Changes to a minibinder against a bacterial dehydrogenase

Target, 1,6-dihydroxycyclohexa-2,4-diene-1-carboxylate dehydrogenase: MSNSKTHILVTGASRGIGKAIVESLVQDNVSVVGQSTAGDDDLLAADFTRDGAAGLLWQQALERLDGRIDVLVNNAGLFQPNPLAADDWLESWDRTMTINLTASAELCRLAVLHFQQHDEPGRIVNIASRAAYRGDSPDHWHYAASKGGMVAMTKTIARAYARNGILAFAICPGFTMTGMAEDYLESRGGDKLLADIPLGRVAQPAEIASIARYCALDAPPSMTGAVLDANGASFVR

Starting binder, 73 residues: SDDDEELAEMRKELEELLRDFMEYFKGHDEIRKDAQYYLDRAAEIDDLDELLDHEEDAVRFMIMVFDHDAYVN

Predicted starting complex, target first:
Amino acid sequence: MSNSKTHILVTGASRGIGKAIVESLVQDNVSVVGQSTAGDDDLLAADFTRDGAAGLLWQQALERLDGRIDVLVNNAGLFQPNPLAADDWLESWDRTMTINLTASAELCRLAVLHFQQHDEPGRIVNIASRAAYRGDSPDHWHYAASKGGMVAMTKTIARAYARNGILAFAICPGFTMTGMAEDYLESRGGDKLLADIPLGRVAQPAEIASIARYCALDAPPSMTGAVLDANGASFVR
Amino acid sequence: SDDDEELAEMRKELEELLRDFMEYFKGHDEIRKDAQYYLDRAAEIDDLDELLDHEEDAVRFMIMVFDHDAYVN
């Protein structure tokens, strides 16, 4: 029993990995606020394509969390195709960079400024992708670039602010399971996709969430700057 | 050939999955536009290895729509 709670903001929390992260953090000494684009009674609304959305989200999260945030988890992201010959290639590029990288960076900036005012250390957990290291398919230059940028940003924050007790981690998932794709992946149509994953299966959202929880609550300070792969050995470095 | 038969079967299965996905997201214009890209492209590919790569991208797209909540409308 402590007089303090750990206050956590999780982006992209309505389903999938983000929802699993929020669920993994339910306990008496933790208060969690989630975000989704549309929001609901429990989730704060933020559309990261709108000017000032990250700043407004940060202030709303502070209000919900009694003026203090101890951990930021950046999970919100977009994965859209951007074929080379598309007339709107640059607009699509900018949209993905805005959502995946710029919004995350702005929230990290606000978090670091906020943590510097605390007596206790703060933490940042960034959900990146194996695409940050492996690269991605031809239609996804922008996605890979955004996730590579997220990894580079995480390392920079860790190195710059470790002396202040500010820790930063990145997680690089591979494929994760969803209910709609489950039957397809178990069918003959999914065999080729699974053959590239030595583990023989995709990750469950809860597996990624357990790593995020570890970084958020338990990882020792000496791990700051770690980039943790969870892709079933489909890519190793 | 065996490759032509496998190509046709894989295309049919992928197109069916994408059409089911698009029906589930009826009324979500941006999601359906991106799904339509994958559907149209699947119909154009005549090489088995290329279709397998496209399948990976399409399945990953569908997973990411469910895993991340960044789509508007």
């Amino acid at each position: 029993m402590s007089n303090s709670k750990t206050h956590i903001l999780v982006t992209g929390a309505s389903r999938g990995i983000g929802k699993a992260i929020v669920e993994s953090l339910v306990q008496d000494n933790v208060s969690v606020v989630g975000q989704s684009t549309a929001g609901d009674d429990d989730l704060l609304a933020a559309d990261f394509t709108r000017d000032g959305a990250a700043g407004l989200l940060w202030q709303q999260a502070l209000e919900r969390l009694d003026g203090r945030i101890d951990v930021l988890v950046n999970n919100a992201g977009l994965f859209q195709p951007n074929p080379l010959a598309a007339d709107d290639w640059l607009e699509s590029w900018d949209r993905t960079m805005t959502i995946n990288l710029t919004a995350s960076a702005e929230l990290c900036r606000l978090a670091v400024l906020h943590f510097q005012q605390h007596d206790e250390p703060g933490r940042i957990v960034n959900i990146a992708s194996r695409a940050a290291y492996r690269g991605d398919s031809p239609d996804h230059w922008h996605y890979a670039a955004s996730k590579g940028g997220m990894v580079a940003m995480t390392k920079t924050i860790a190195r710059a602010y470790a002396r202040n007790g500010i820790l930063a981690f990145a997680i690089c998932p591979g494929f994760t399971m969803t209910g709609m794709a489950e039957d397809y992946l178990e069918s003959r149509g999914g065999d080729k996709l699974l053959a590239d994953i030595p583990l023989g299966r995709v990750a469950q959202p809860a597996e990624i969430a357990s790593i995020a929880r570890y970084c958020a609550l338990d990882a020792p300070p000496s791990m700051t700057g770690a980039v943790l792969d969870a892709n079933g050995a489909s890519f190793v470095r | 050939s065996d490759d032509d038969e496998e190509l046709a079967e894989m295309r049919k299965e992928l197109e069916e999955l994408l059409r089911d996905f698009m029906e589930y997201f009826k009324g979500h214009d941006e999601i359906r536009k991106d799904a339509q890209y994958y559907l149209d492209r699947a119909a154009e590919i005549d090489d088995l290895d290329e279709l397998l790569d496209h399948e990976e991208d399409a399945v990953r797209f569908m997973i990411m729509v469910f895993d991340h909540d960044a789509y508007v409308n």

The site included the target's loops around Arg15 and Gly77 to Pro83, and its stretch from Phe175 to Leu193. The binder met it with three helices and a C-terminal tail. All structures and binding outcomes here came from computation, not measurement. Each round altered the baseline, meaning the best design so far.

Round 1. Arginine 60 to leucine, in helix 3, came with aspartate 69 to arginine, in the tail. Arg60 had formed a salt bridge with target Asp136, while Asp69 had paired with target Arg15 and hydrogen-bonded to Ser14. Carrying both changes, the binder was predicted to attach less firmly, and the baseline stayed. Both salt bridges vanished, and Arg69 put a positive charge beside target Arg15. Either change could have been responsible.

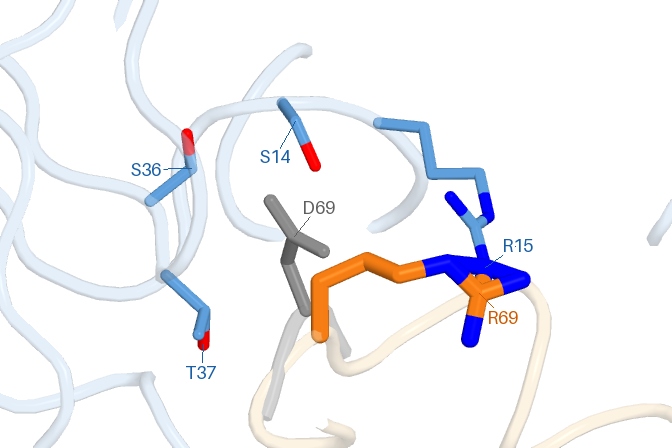
Aspartate 69 to arginine near target Ser14, Arg15, Ser36 and Thr37, with the old side chain gray, the new one orange and target residues blue. Dashes in these pictures mark polar contacts in a single prediction; the description keeps to bonds found in a majority of the models.

Round 2. Glutamate 13 to glutamine altered a helix 1 residue that only grazed target Tyr184, Arg188 and Gly189. Once it was made, the modelled grip was about as tight as the baseline's, so Glu13 stayed. Gln13 was equally peripheral, suggesting that the charge mattered little in this pose.

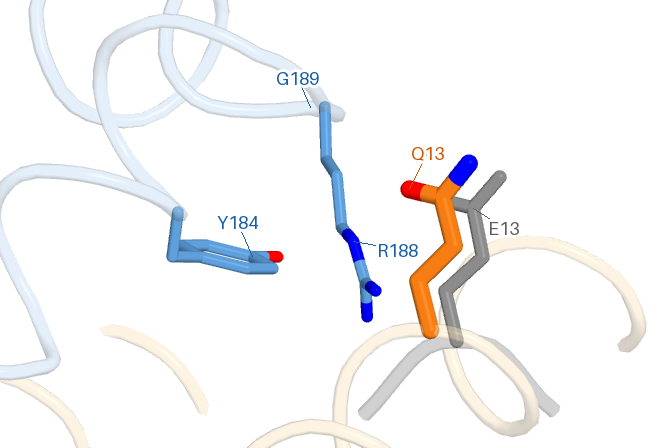
Glutamate 13 to glutamine near target Tyr184, Arg188 and Gly189.

Round 3. Tyrosine 24 to histidine replaced a helix 1 ring that rested on target Met180. The variant engaged the target more strongly in the prediction and became the baseline. His24 had no stable contact of its own, so local packing did not explain the gain. Elsewhere, binder Lys33 gained a salt bridge with target Asp88, while binder Glu9 lost one with Arg188.

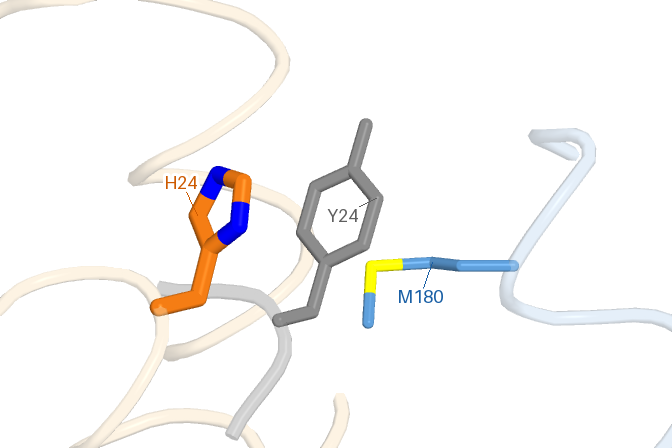
Tyrosine 24 to histidine near target Met180.

Round 4. Aspartate 34 to serine and tyrosine 38 to serine both fell in helix 2. Asp34 had hydrogen-bonded to target Gln80, and both residues had leaned on Pro81. The pair was predicted to strongly disfavor complex formation and was dropped. Ser34 kept only the proline contact, and Ser38 kept none. The serines were probably too short to cover this loop, though their effects were not separated.

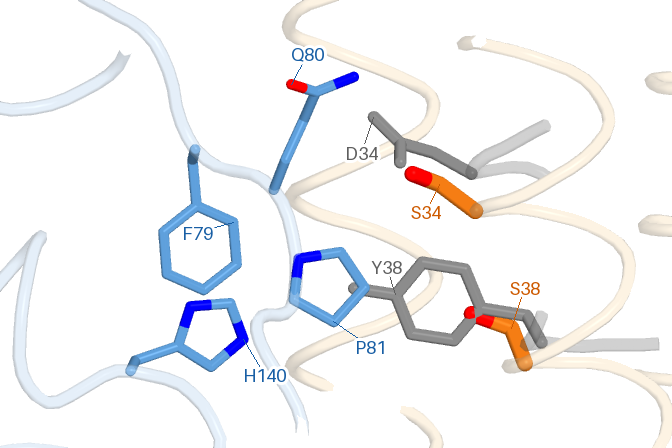
Aspartate 34 to serine and tyrosine 38 to serine near target Gln80 and Pro81.

Round 5. Methionine 64 to phenylalanine altered a helix 3 residue lying against target Leu78 and Phe79. With it, the binder was expected to attach less firmly, and Met64 stayed. Phe64 also reached target Gly77 and Tyr143, but the pose shifted and binder Asp53 lost its salt bridge with target Lys192. The rigid ring may have displaced the helix where flexible methionine could adapt.

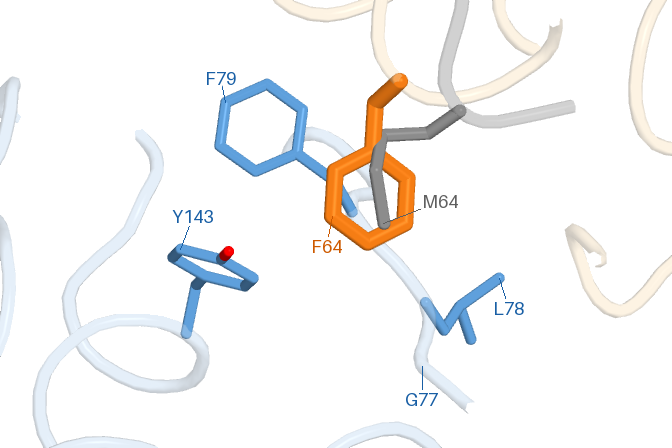
Methionine 64 to phenylalanine near target Gly77, Leu78, Phe79 and Tyr143.

Round 6. Phenylalanine 61 to tryptophan came with phenylalanine 66 to leucine, both in helix 3. Phe61 had brushed target Phe79 and Pro81, while Phe66 had packed against Met180 and made a backbone hydrogen bond to Arg15. Once both were in place, the predicted grip tightened, and this became the baseline.

The pose shifted. Trp61 packed against target Phe79 and hydrogen-bonded to its backbone, which a phenylalanine side chain cannot do. Leu66 kept the Arg15 bond and nestled among target Thr178, Met180, Ala181 and Tyr184. Binder Glu9 and Glu13 gained salt bridges with target Arg188. Either change, or both, could have driven the gain.

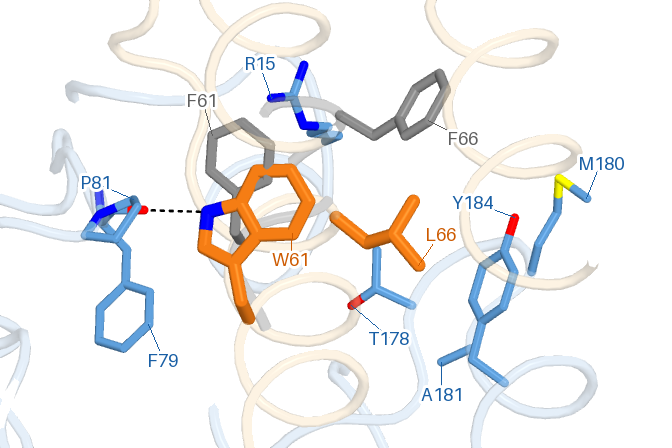
Phenylalanine 61 to tryptophan and phenylalanine 66 to leucine near target Phe79, Thr178, Met180, Ala181 and Tyr184.

Round 7. Isoleucine 63 to valine, in helix 3, came with histidine 68 to asparagine, in the tail. Ile63 had touched target Phe175 and Leu185; His68 had packed against Gly77 to Phe79 and hydrogen-bonded to Tyr143. The variant's computed engagement was weaker than the baseline's, and it was set aside. Val63 moved to target Met177 and Ala181, while Asn68 kept only a backbone bond to Arg15. Both smaller side chains plausibly left space unfilled.

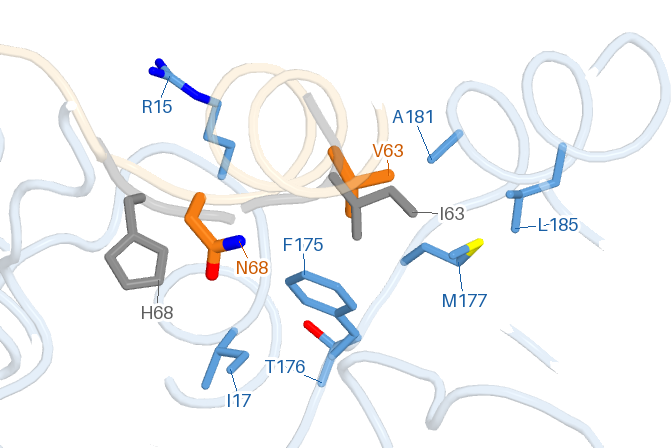
Isoleucine 63 to valine and histidine 68 to asparagine near target Arg15, Phe175, Met177, Ala181 and Leu185.

Round 8. Tryptophan 61 to phenylalanine was paired with methionine 64 to phenylalanine. Trp61 had bonded to the target's Phe79 backbone, and Met64 now lay among Phe79, Tyr143 and Phe175. The pair likely disfavored complex formation, by the prediction, and was not kept. Phe61 lacked the hydrogen bond, and Phe64 traded target Phe175 for Gly77 and Leu78. Because Phe64 had already fared poorly alone, this did not establish the tryptophan's worth.

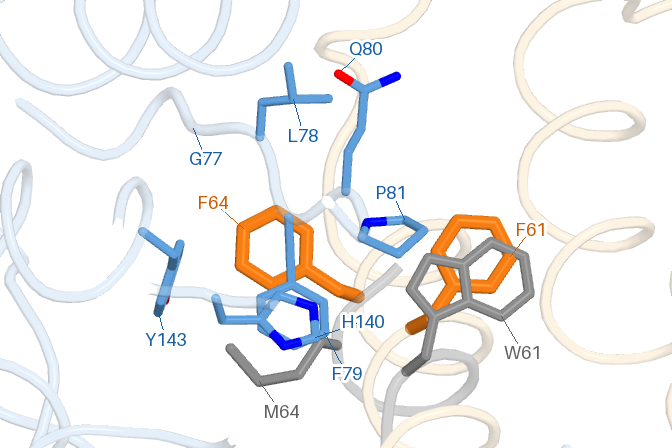
Tryptophan 61 to phenylalanine and methionine 64 to phenylalanine near target Gly77, Leu78, Phe79 and Tyr143.

Round 9. Isoleucine 63 to valine and methionine 64 to phenylalanine altered neighbors that both touched target Phe175. Carrying them, the binder was predicted to attach far less firmly, and the baseline held. Val63 reached only target Ala181, while Phe64 again lay toward Gly77 and Leu78. Losing both contacts with Phe175 may have loosened the helix.

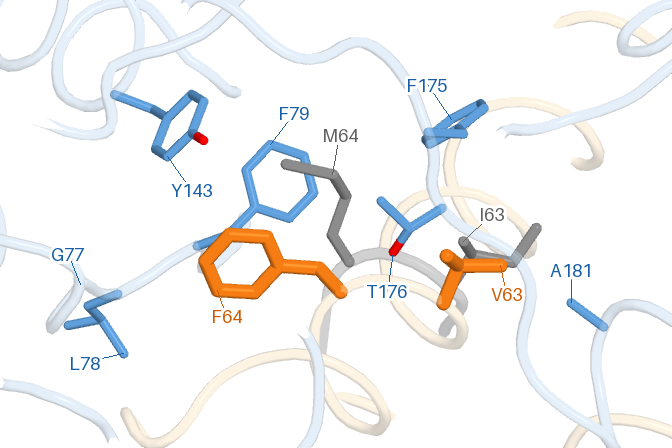
Isoleucine 63 to valine and methionine 64 to phenylalanine near target Gly77, Leu78, Phe175 and Ala181.

Round 10. Alanine 70 to valine enlarged a tail residue that sat against target Gly77 and Leu78, joined to Gly77 by a backbone-to-backbone hydrogen bond. Once it was made, the modelled grip was much looser, and Ala70 stayed. Val70 lost those contacts and merely skimmed target Thr37. The branched side chain probably kept the two backbones from meeting.

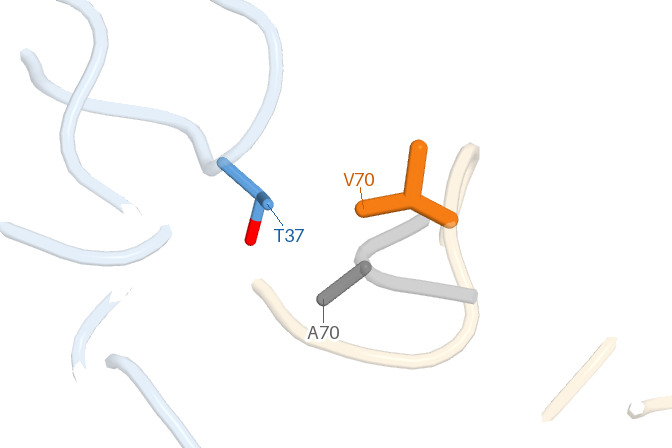
Alanine 70 to valine near target Thr37, with the old binder overlaid on the new pose.

Round 11. Leucine 52 to lysine, in helix 3, came with alanine 70 to serine. Leu52 had rested on target Arg188 and Lys192, and Ala70 on Gly77 and Leu78. The variant was predicted to engage far less strongly than the baseline and was discarded. Ser70 kept its packing and bonded to the target's Gly77 backbone, whereas Lys52 made no lasting contact. Repulsion from the target's two positive residues was plausible, but a cost from serine could not be excluded.

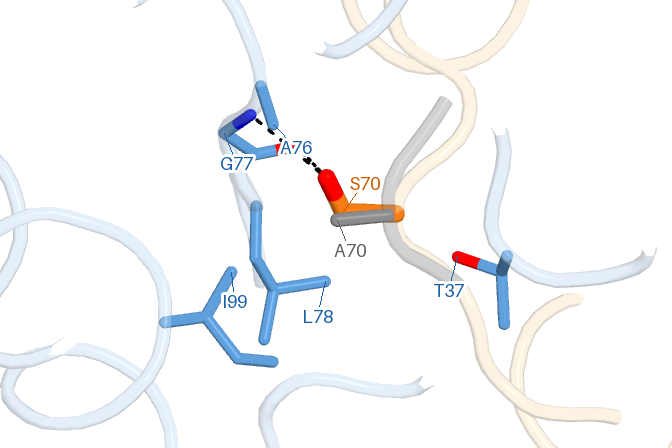
Alanine 70 to serine near target Ala76, Gly77 and Leu78.

Round 12. Leucine 52 to lysine was combined with histidine 68 to asparagine. Leu52 had covered target Arg188 and Lys192, and His68 had sat between Tyr143 and the Gly77 loop. Together they were computed to disfavor complex formation strongly, and neither was kept. Lys52 again found no partner, and Asn68 retained only its backbone bond to target Arg15. Two separate anchors had apparently been weakened.

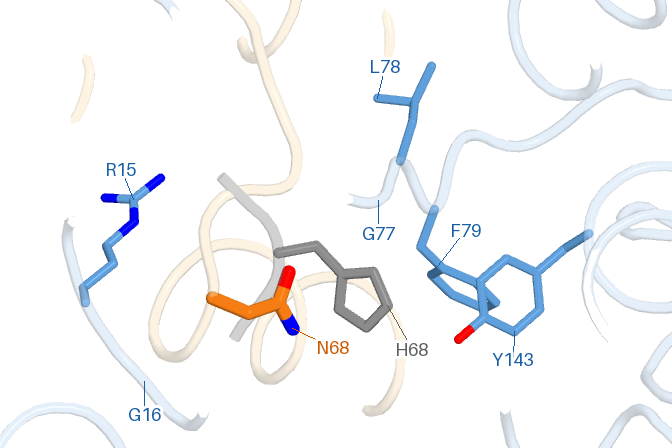
Histidine 68 to asparagine near target Arg15, Gly77, Leu78, Phe79 and Tyr143.

Round 13. Histidine 68 to asparagine was made alone, replacing the ring that bonded to target Tyr143. With this change, the binder was expected to attach less firmly, so His68 stayed. Asn68 only brushed target Arg15, Gly77 and Leu78, suggesting that a small amide could not replace the ring's packing and reach. The loss was milder than in round 12, implying that Lys52 had added a cost there.

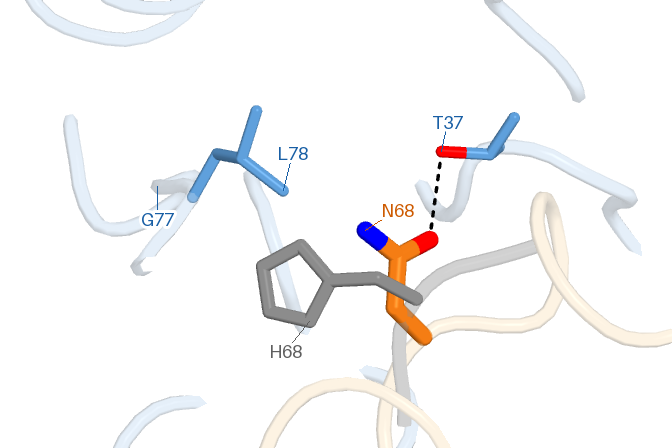
Histidine 68 to asparagine near target Thr37, Gly77 and Leu78, with the old binder overlaid on the new pose.

Round 14. Glutamate 55 to arginine reversed the charge of a helix 3 residue that hydrogen-bonded to the backbone of target Arg188 and Gly189. Once it was made, the predicted grip was far looser, and Glu55 stayed. Arg55 hardly reached those residues, and binder Glu9 lost its salt bridge with target Arg188. Arginine's side chain cannot accept hydrogen bonds from backbone amides, and it was probably repelled by this positive patch.

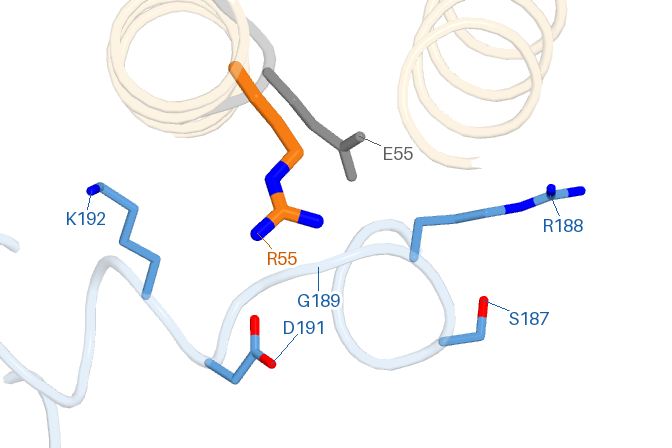
Glutamate 55 to arginine near target Arg188, Gly189 and Lys192.

Round 15. Valine 59 to isoleucine, in helix 3, came with tyrosine 71 to arginine, in the tail. Val59 had touched target Tyr184 and Gly189; Tyr71 had lain on Leu78 and Gln80 and bonded to the Phe79 backbone. The variant engaged much less strongly in the prediction, and the baseline remained. Both replacements made only glancing contacts. Crowding at 59 or loss of the ring at 71 could have accounted for it.

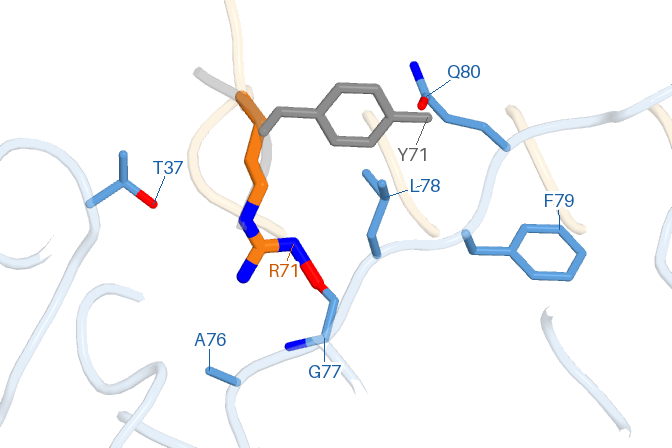
Tyrosine 71 to arginine near target Thr37, Ala76, Leu78, Phe79 and Gln80.

Round 16. Methionine 64 to arginine and leucine 66 to glutamate put charges into helix 3. Met64 had sat among the target's aromatic rings, and Leu66 against target Thr178, Met180, Ala181 and Tyr184. The pair was predicted to disfavor complex formation heavily and was dropped. Arg64 gained a salt bridge with target Asp136 and Glu66 a bond to the Met180 backbone, but packing on Tyr143, Ala181 and Tyr184 was lost. The new bonds probably did not repay the cost of placing charges against nonpolar surface.

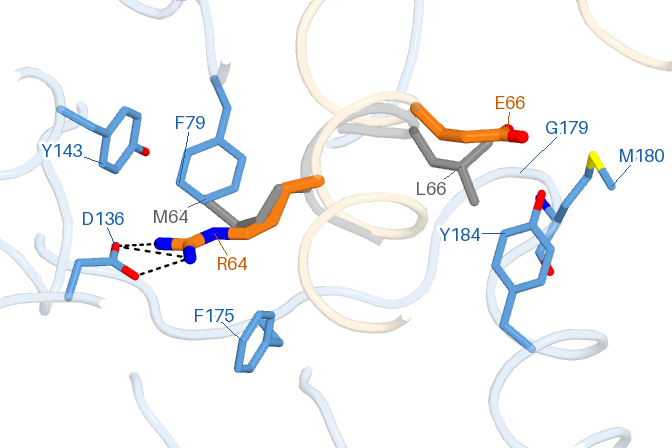
Methionine 64 to arginine and leucine 66 to glutamate near target Asp136, Tyr143, Met180 and Tyr184.

Round 17. Leucine 66 to methionine came with aspartate 67 to asparagine, at the end of helix 3. Leu66 had filled the patch around target Met180, and Asp67 had bonded to the target's Ile17 backbone. Carrying both, the binder was modelled as attaching far less firmly, and neither was kept. Met66 packed only on target Met180, while Asn67 touched Gly16 and lost the bond. Leucine's branched shape, aspartate's charge, or both may have mattered.

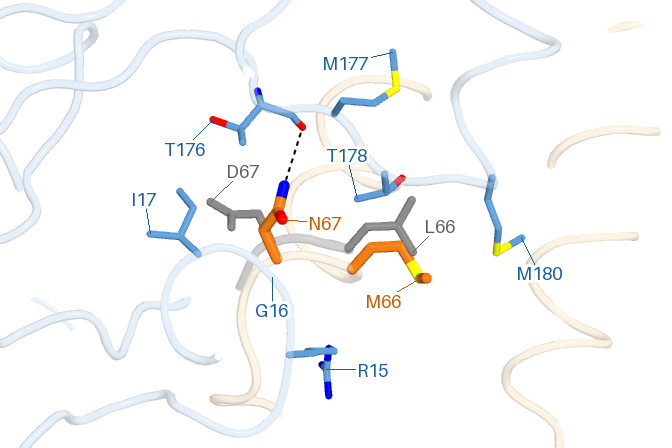
Leucine 66 to methionine and aspartate 67 to asparagine near target Gly16, Ile17 and Met180.

Round 18. Isoleucine 63 to valine was made alone, shortening a side chain that touched target Phe175 and Leu185. Once it was made, the predicted grip was looser than the baseline's, and Ile63 stayed. Val63 touched target Ala181 and Leu185 but missed Phe175, as in both earlier valine variants. Isoleucine's extra carbon probably supplied the reach.

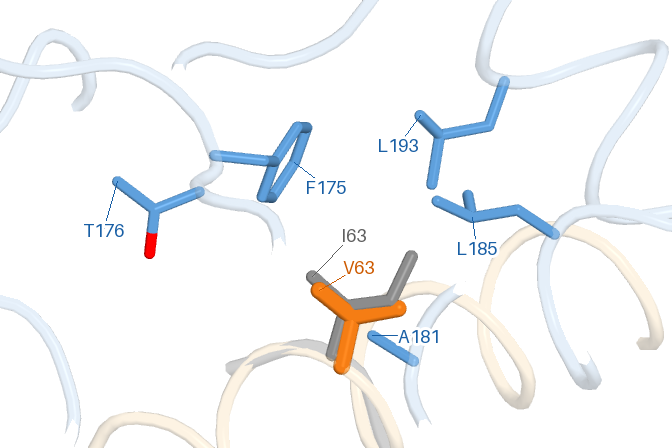
Isoleucine 63 to valine near target Phe175, Ala181 and Leu185.

The best design came from round 6 and carried tyrosine 24 to histidine, phenylalanine 61 to tryptophan and phenylalanine 66 to leucine. It was predicted to bind far better than the start, with a confidently modelled interface in which His24 now touched target Met180.

Final binder: SDDDEELAEMRKELEELLRDFMEHFKGHDEIRKDAQYYLDRAAEIDDLDELLDHEEDAVRWMIMVLDHDAYVN

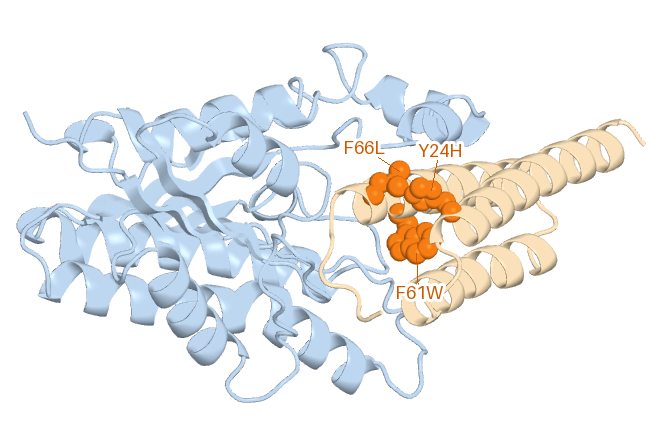
The whole final complex, with the target pale blue, the binder pale orange and side chains that differ from the start as orange spheres.

The predictions favored an interface carried mainly by helix 3 and the tail. Single changes supported isoleucine at binder position 63 to reach target Phe175, flexible methionine at 64 among the aromatic rings, histidine at 68 beside Tyr143, small alanine at 70 against Gly77, and glutamate at 55 by the Arg188 backbone. Histidine was also preferred to tyrosine at 24, for unclear reasons.

Paired changes gave less certain support to the binder's Trp61 and Tyr71 at the target's Phe79 backbone, its nonpolar Leu52, Val59 and Leu66, its acidic Asp67 and Asp69 at the Arg15 loop, and its Asp34 and Tyr38 over Pro81. The predictions disfavored positive charge near target Arg15, Arg188 or Lys192, charges in the nonpolar core, smaller side chains at binder positions 63 and 68, and added bulk at 64 or 70.